The target is an FMN-binding domain-containing protein from Actinomycetes, possibly a single domain of it.

Target sequence: MIDGATEDTRYGPVQVEVTFAGKKITAVKTLQSPTGDGRSVQINDYALPILAQEALASQSASIDTVSGATYTSDGYTQSLQSAIDQL

Starting binder sequence: MSPLEEMKEIVLSLSDDALEDKALLFIVILHGFYVGIKNSKTMSPESKIRNLELINEILSIMEKRVKDKEARRDIKSLKEFVKKTIEKVKKEMQ

Every structure and every change in binding described here is a prediction, not a measurement.

## Round 1: D21A+L24I+D74S+L78H

The starting binder is the first reference. It has no reliably predicted position on the target, so no contacts can be assigned to its D21 and L24 in helix 2, or D74 and L78 in helix 4. The variant underperforms in silico and is dropped. Its position is also uncertain, leaving the result unexplained.

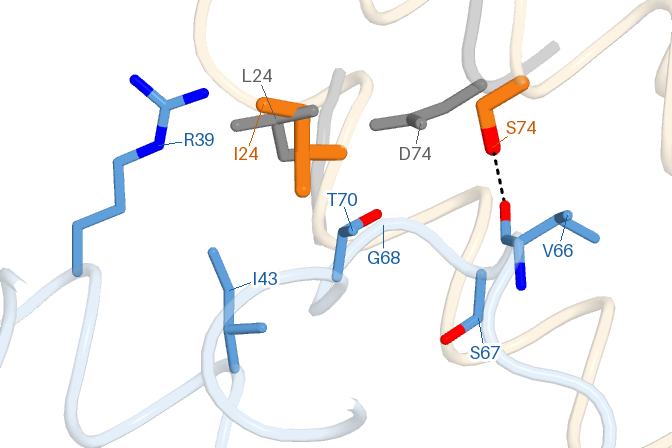
Binder swaps D74S and L24I near target I43, S67 and G68, with old side chains gray, new ones orange and target residues blue. Each close-up shows one of several predicted models, with close polar atoms joined by dashes; the text follows the consensus of the predictions, so the two can differ.

## Round 2: L24Q+H31Y+G32Y+E70W

Three swaps fall in binder helix 2 and E70W in helix 4, again at residues with no assignable partners. The calculation disfavors the set, and the reference stays. No dependable binding geometry emerges to show why.

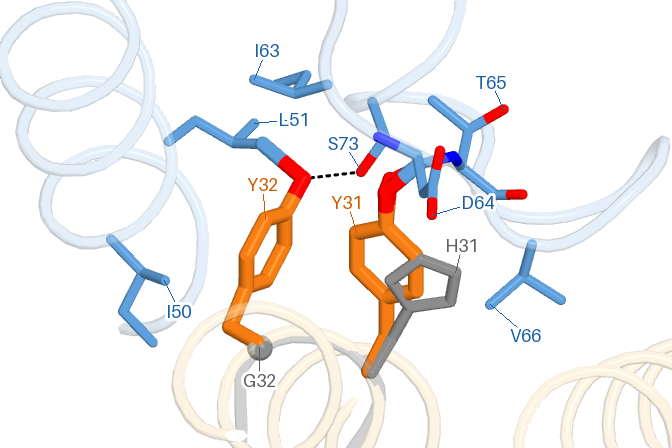
H31Y and G32Y near target I50, T65 and V66, with the old binder overlaid on the new pose.

## Round 3: L24V

Binder L24, whose contacts are unknown, is shortened to valine. The modelled interaction gets stronger, and this becomes the reference. The binder now takes a defined position, with V24 against target I43 and G68. A compact side chain branched close to the backbone may fit there better than leucine. If so, the similarly branched isoleucine of round 1 may be masked by its companion swaps.

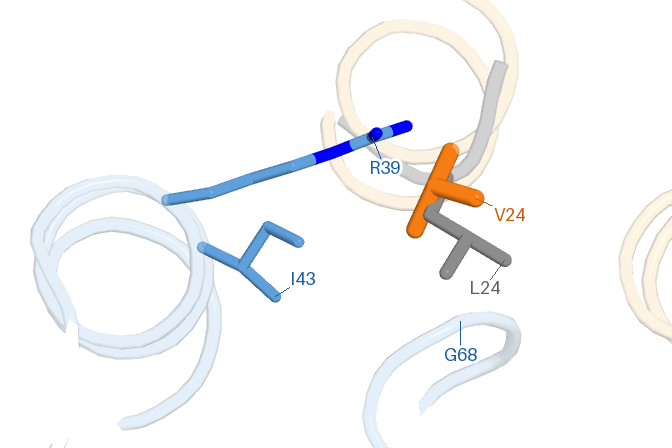
L24V beside target R39, I43 and G68.

## Round 4: H31F+D74Q+L78S

Binder H31, in helix 2, rests on target V66 and S67 and hydrogen-bonds to both the backbone and side chain of S67. Binder D74 lies against target G68, and binder L78 grazes target S67. The variant underperforms badly in silico and is discarded. It no longer settles in a clear position. Phenylalanine cannot make histidine's hydrogen bonds, a plausible cause, though the other swaps may contribute.

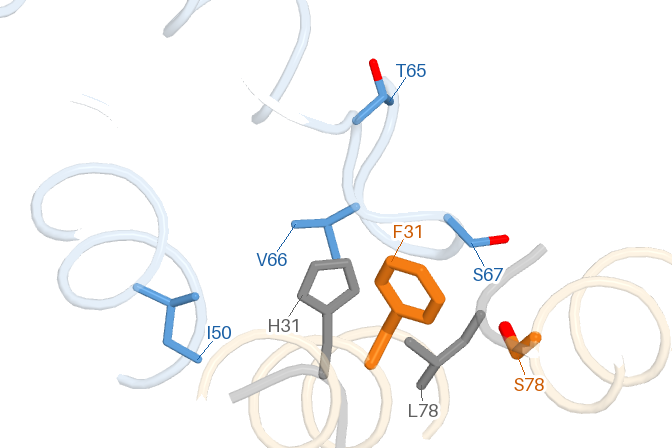
H31F and L78S with target T65, V66 and S67.

## Round 5: E6Q+V24I+N39F+D74E

Binder E6, in helix 1, has no lasting target contact. Binder V24 meets target I43 and G68, binder D74 also meets G68, and binder N39, in helix 2, brushes target Q53, E54 and A57. The calculation favors the combination, and all four swaps enter the reference.

Binder I24 keeps valine's partners, while F39 packs against target E54 and A57. Binder E74 touches target S67 and G68 and hydrogen-bonds to the G68 backbone and to T70, probably because the extra methylene extends its carboxylate's reach. These gains appear to outweigh a lost salt bridge between binder K38 and target E54, but this round cannot divide the credit.

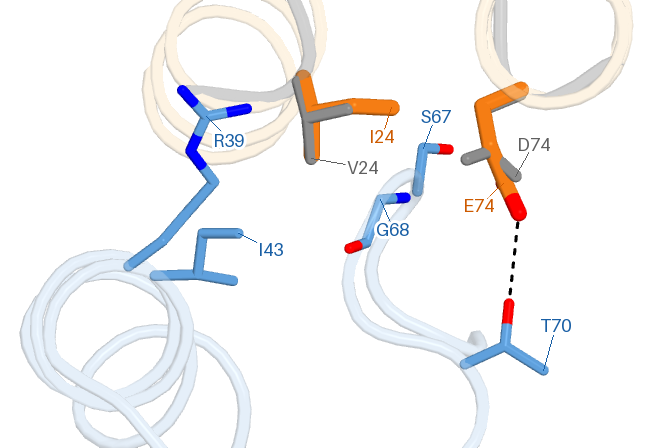
D74E and V24I with target I43, S67, G68 and T70.

## Round 6: M7F+Y34L+F39N+E74D

Binder M7, in helix 1, has no steady partner, and Y34, in helix 2, only skims target D64. The other two swaps are reversions, removing the ring that lies on target E54 and A57 and the glutamate bonded to target G68 and T70. The modelled interaction gets weaker, so the reference holds. The variant cannot be placed reliably, and the reversions are reasonable but unproven suspects.

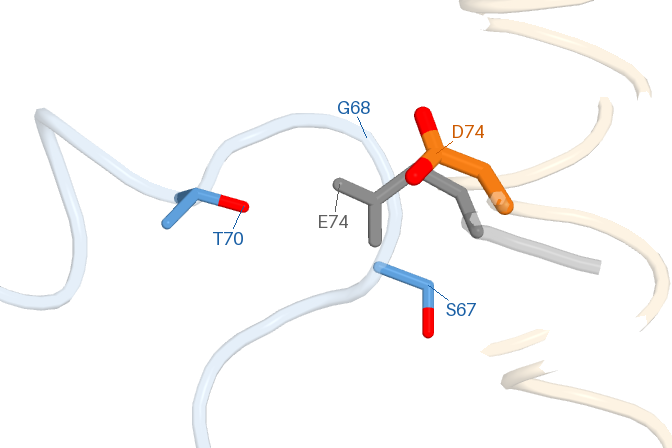
E74D beside target S67, G68 and T70.

## Round 7: Y34I+E74Y+L78Y+F81A

All four binder residues face the target stretch from D64 to T70. Binder Y34 and L78 lightly touch target D64 and S67 respectively, binder E74 bonds to target G68 and T70, and binder F81, in helix 4, leans on target D64. This set is strongly disfavored by the calculation and is not kept. No clear complex is predicted. Two tyrosines may crowd the target loop just as the carboxylate and the phenyl ring are removed.

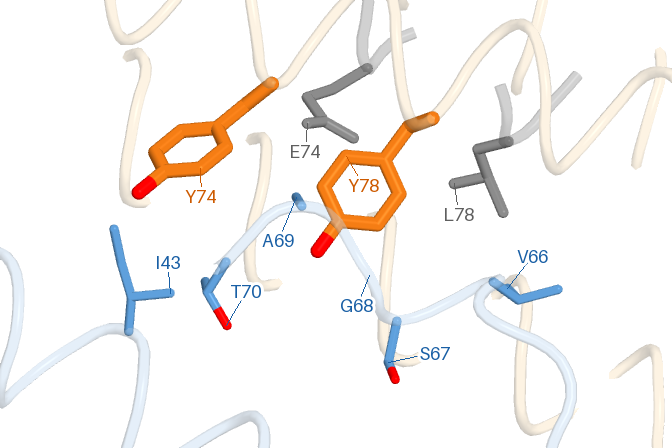
E74Y and L78Y along target V66 to T70.

## Round 8: L78A

Binder L78, in marginal contact with target S67, is trimmed to alanine. The variant outperforms the reference in silico and replaces it. The backbone of binder A78 now hydrogen-bonds to target S67, and binder S77 gains a bond to the same serine, although binder E74 stops packing against it. Removing bulk probably lets helix 4 bring its polar groups closer to the loop.

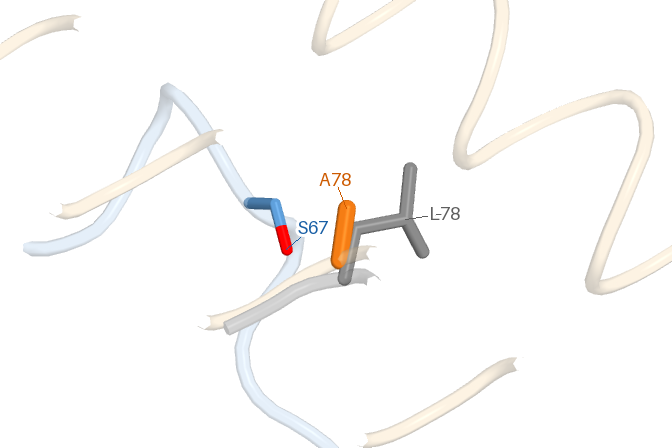
L78A next to target S67.

## Round 9: L25R+I27M+E74R

In binder helix 2, L25 lies on target Q42 and Y46, and I27 on target S67. Binder E74 holds its bonds to target G68 and T70. The modelled interaction gets much weaker, and the swaps are dropped. There is no trustworthy geometry to inspect, but the arginines put charge at a packing position and reverse it at a hydrogen-bonding one, and either could be costly.

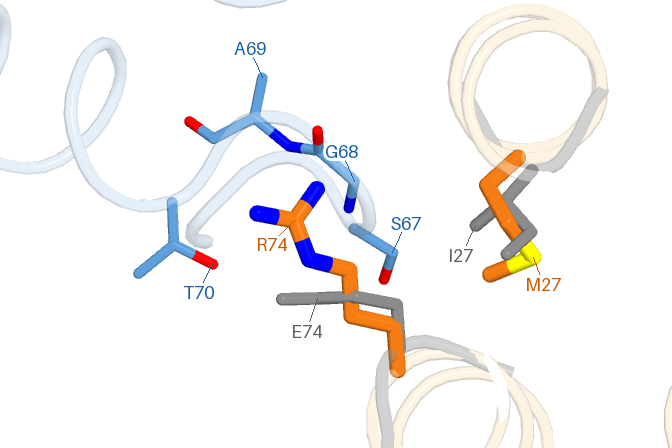
E74R and I27M near target S67 to T70, with the variant overlaid on the earlier design's pose.

## Round 10: F39N

Binder F39, which covers target E54 and A57, returns to asparagine. The calculation disfavors the swap, and F39 stays. Binder N39 makes only glancing contact with target Q53, E54 and A57. Binder K38 regains its salt bridge to target E54, but binder S77 loses its bond to target S67. This single swap isolates the value of the ring, whose broad surface may help steady the whole binder.

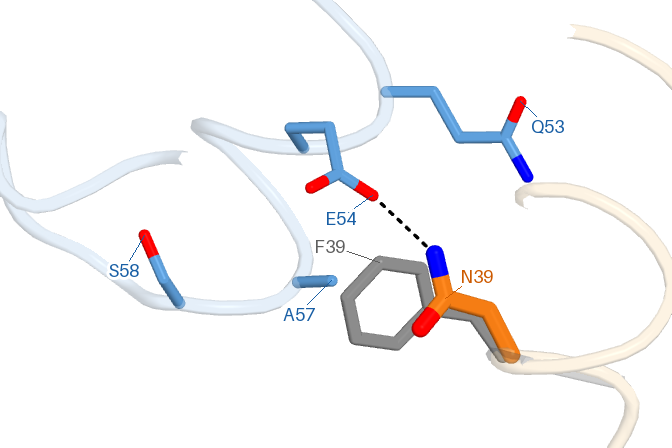
F39N with target Q53, E54, A57 and S58.

## Round 11: I27N+K38N

In helix 2, binder I27 packs against target S67, and binder K38 forms a salt bridge with target D64. With asparagine at both positions, the design underperforms in silico by a wide margin and is set aside. Its placement becomes uncertain. Lost nonpolar packing, a lost charge pair or both could be responsible.

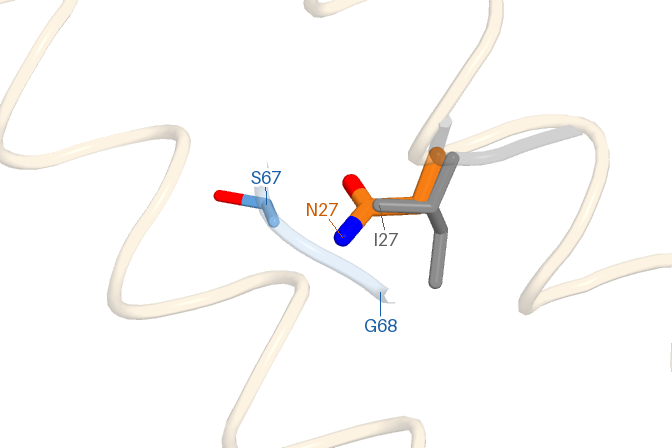
I27N beside target S67 and G68.

## Round 12: I24W+Y34E+F39H+A78E

Binder I24 sits on target I43 and G68, and binder F39 on target E54 and A57. Binder Y34 grazes target D64, and the binder's A78 backbone bonds to target S67. The calculation heavily disfavors the variant, leaving the reference unchanged. No defined arrangement survives. Tryptophan and glutamate may be too large at binder positions 24 and 78, and binder E34 could repel target D64.

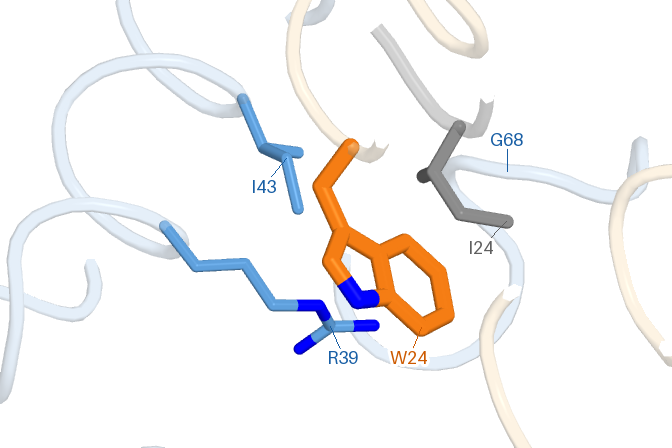
I24W with target R39, I43 and G68.

## Round 13: L25I

Binder L25, against target Q42 and Y46, is exchanged for its isomer. The modelled interaction is essentially unchanged, and the reference keeps leucine. Binder I25 retains both partners and adds target I43, so an extra contact need not bring a predicted gain.

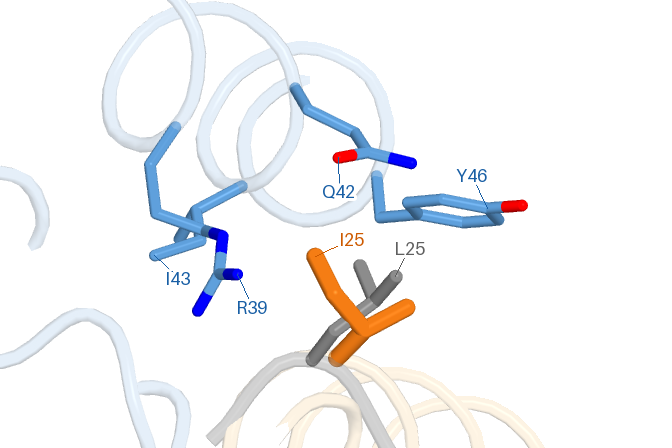
L25I among target R39, Q42, I43 and Y46.

## Round 14: Y34A+E46Y+E53R

Binder Y34 has only a faint contact with target D64, and binder E46 and E53, in helix 3, have no persistent ones. The trio is favored by the calculation and joins the reference. None of the new residues touches the target steadily, so contacts do not explain the gain. An effect on the binder's own fold or net charge is possible.

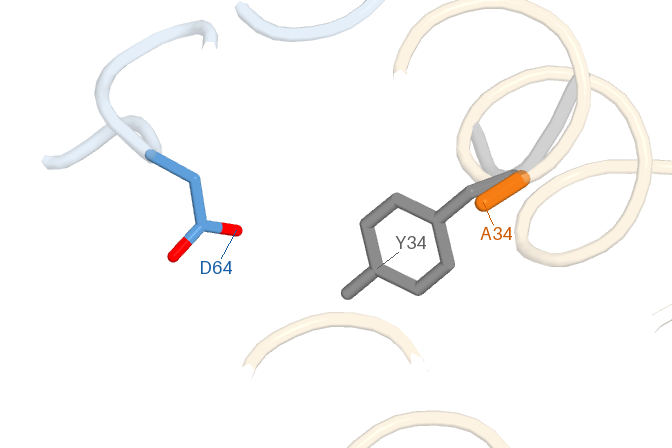
Y34A near target D64.

## Round 15: M1S+L25I

Binder M1, at the chain's start, has no regular target contact, while binder L25 still rests on target Q42 and Y46. Together the swaps outperform the reference in silico, and both are carried forward. Binder S1 gains no steady partner, while I25 now reaches target R39, Q42, I43 and Y46. That wider packing may help, but L25I alone is neutral in round 13, so M1S or the swaps of round 14 may also matter.

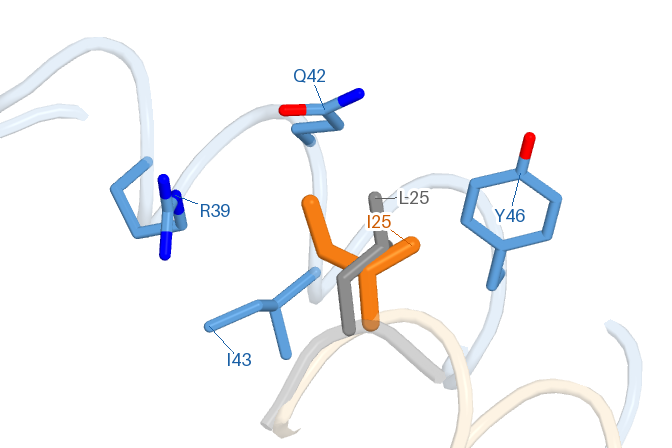
L25I facing target R39, Q42, I43 and Y46.

## Round 16: V35I

Binder V35, in helix 2, nestles against target I50, Q53 and E54. Adding one carbon makes the modelled interaction far weaker, and valine is retained. Binder I35 still touches target I50 and E54 but loses Q53. The site is probably tight enough that a longer side chain disturbs the fit between the helices.

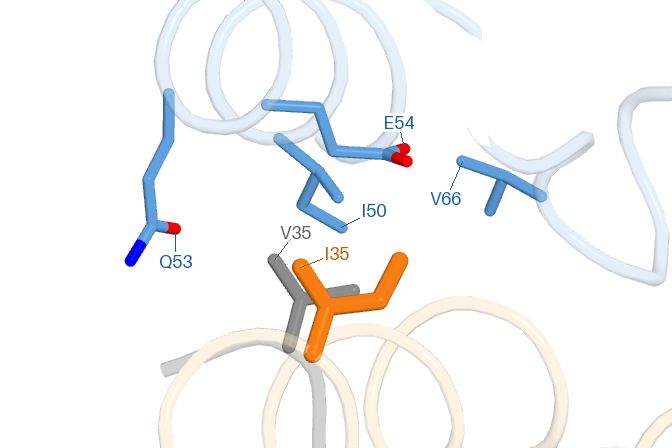
V35I with target I50, Q53, E54 and V66.

## Round 17: I29V+E74N+A78L+F81Y

Binder I29, in helix 2, packs against target Y46, and binder F81 against target D64. Binder E74 bonds to the target G68 backbone, and the binder's A78 backbone to target S67. The variant is strongly disfavored by the calculation and is not adopted.

Binder V29 and Y81 keep their partners, but N74 merely packs on target S67 and L78 hardly reaches it. Both hydrogen bonds vanish, as do the bond from binder S77 to target S67 and the contact of binder F39 with target E54. This pattern suggests that positions 74 and 78 are responsible, without isolating either.

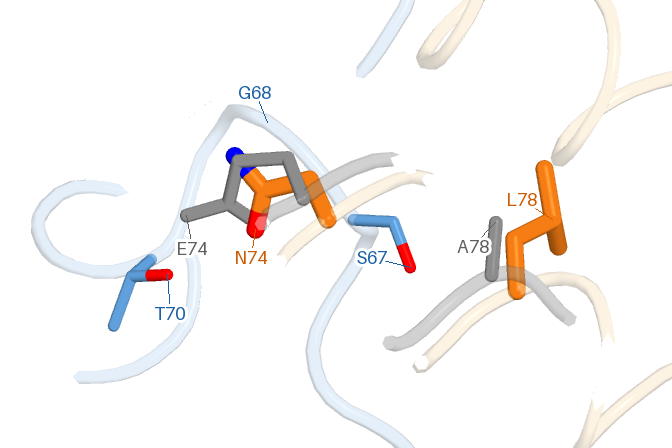
E74N and A78L beside target S67, G68 and T70.

## What the predictions favor

The best design is the reference from round 15, which far outperforms the start in silico. It carries M1S+E6Q+L24I+L25I+Y34A+N39F+E46Y+E53R+D74E+L78A.

Final binder sequence: SSPLEQMKEIVLSLSDDALEDKAIIFIVILHGFAVGIKFSKTMSPYSKIRNLRLINEILSIMEKRVKDKEARREIKSAKEFVKKTIEKVKKEMQ

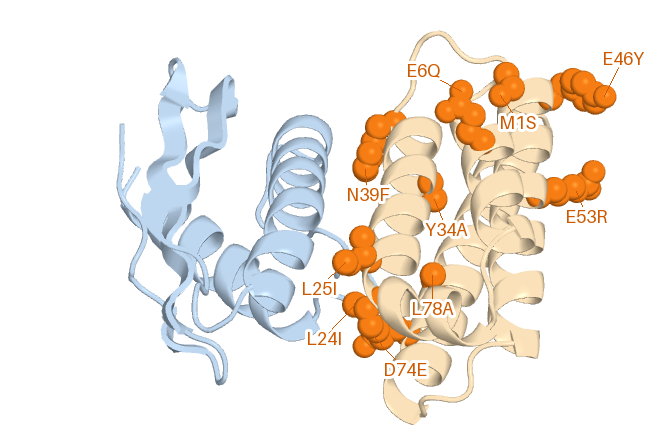
The whole final complex, with the target pale blue, the binder pale orange and side chains that differ from the start as orange spheres.

Against the target's helical surface, the predictions favor closely sized nonpolar side chains along binder helix 2. Position 24 suits valine or isoleucine, against target I43 and G68. Binder I25, V28 and I29 gather around target Y46. Position 35 prefers valine, beside target I50, and position 39 prefers phenylalanine to asparagine, over target E54 and A57. Salt bridges from binder D21 to target R39 and from binder K38 to target D64 flank this strip, though neither is tested alone.

At the target's loop from D64 to G68, the predictions favor hydrogen bonding and room to approach. Binder H31 bonds to target T65 and S67, and binder E74 to the target G68 backbone. With a small alanine at binder position 78, both its backbone and the neighboring S77 bond to target S67. Binder I27 and F81 add packing on target S67 and D64 respectively.

The clearest things to avoid, by these calculations, are extra bulk at binder positions 35 and 78 and loss of the ring at 39. Replacing binder H31 or E74, putting tryptophan at 24, or making 24, 25 or 27 polar also looks unfavorable, though that evidence comes only from combined swaps.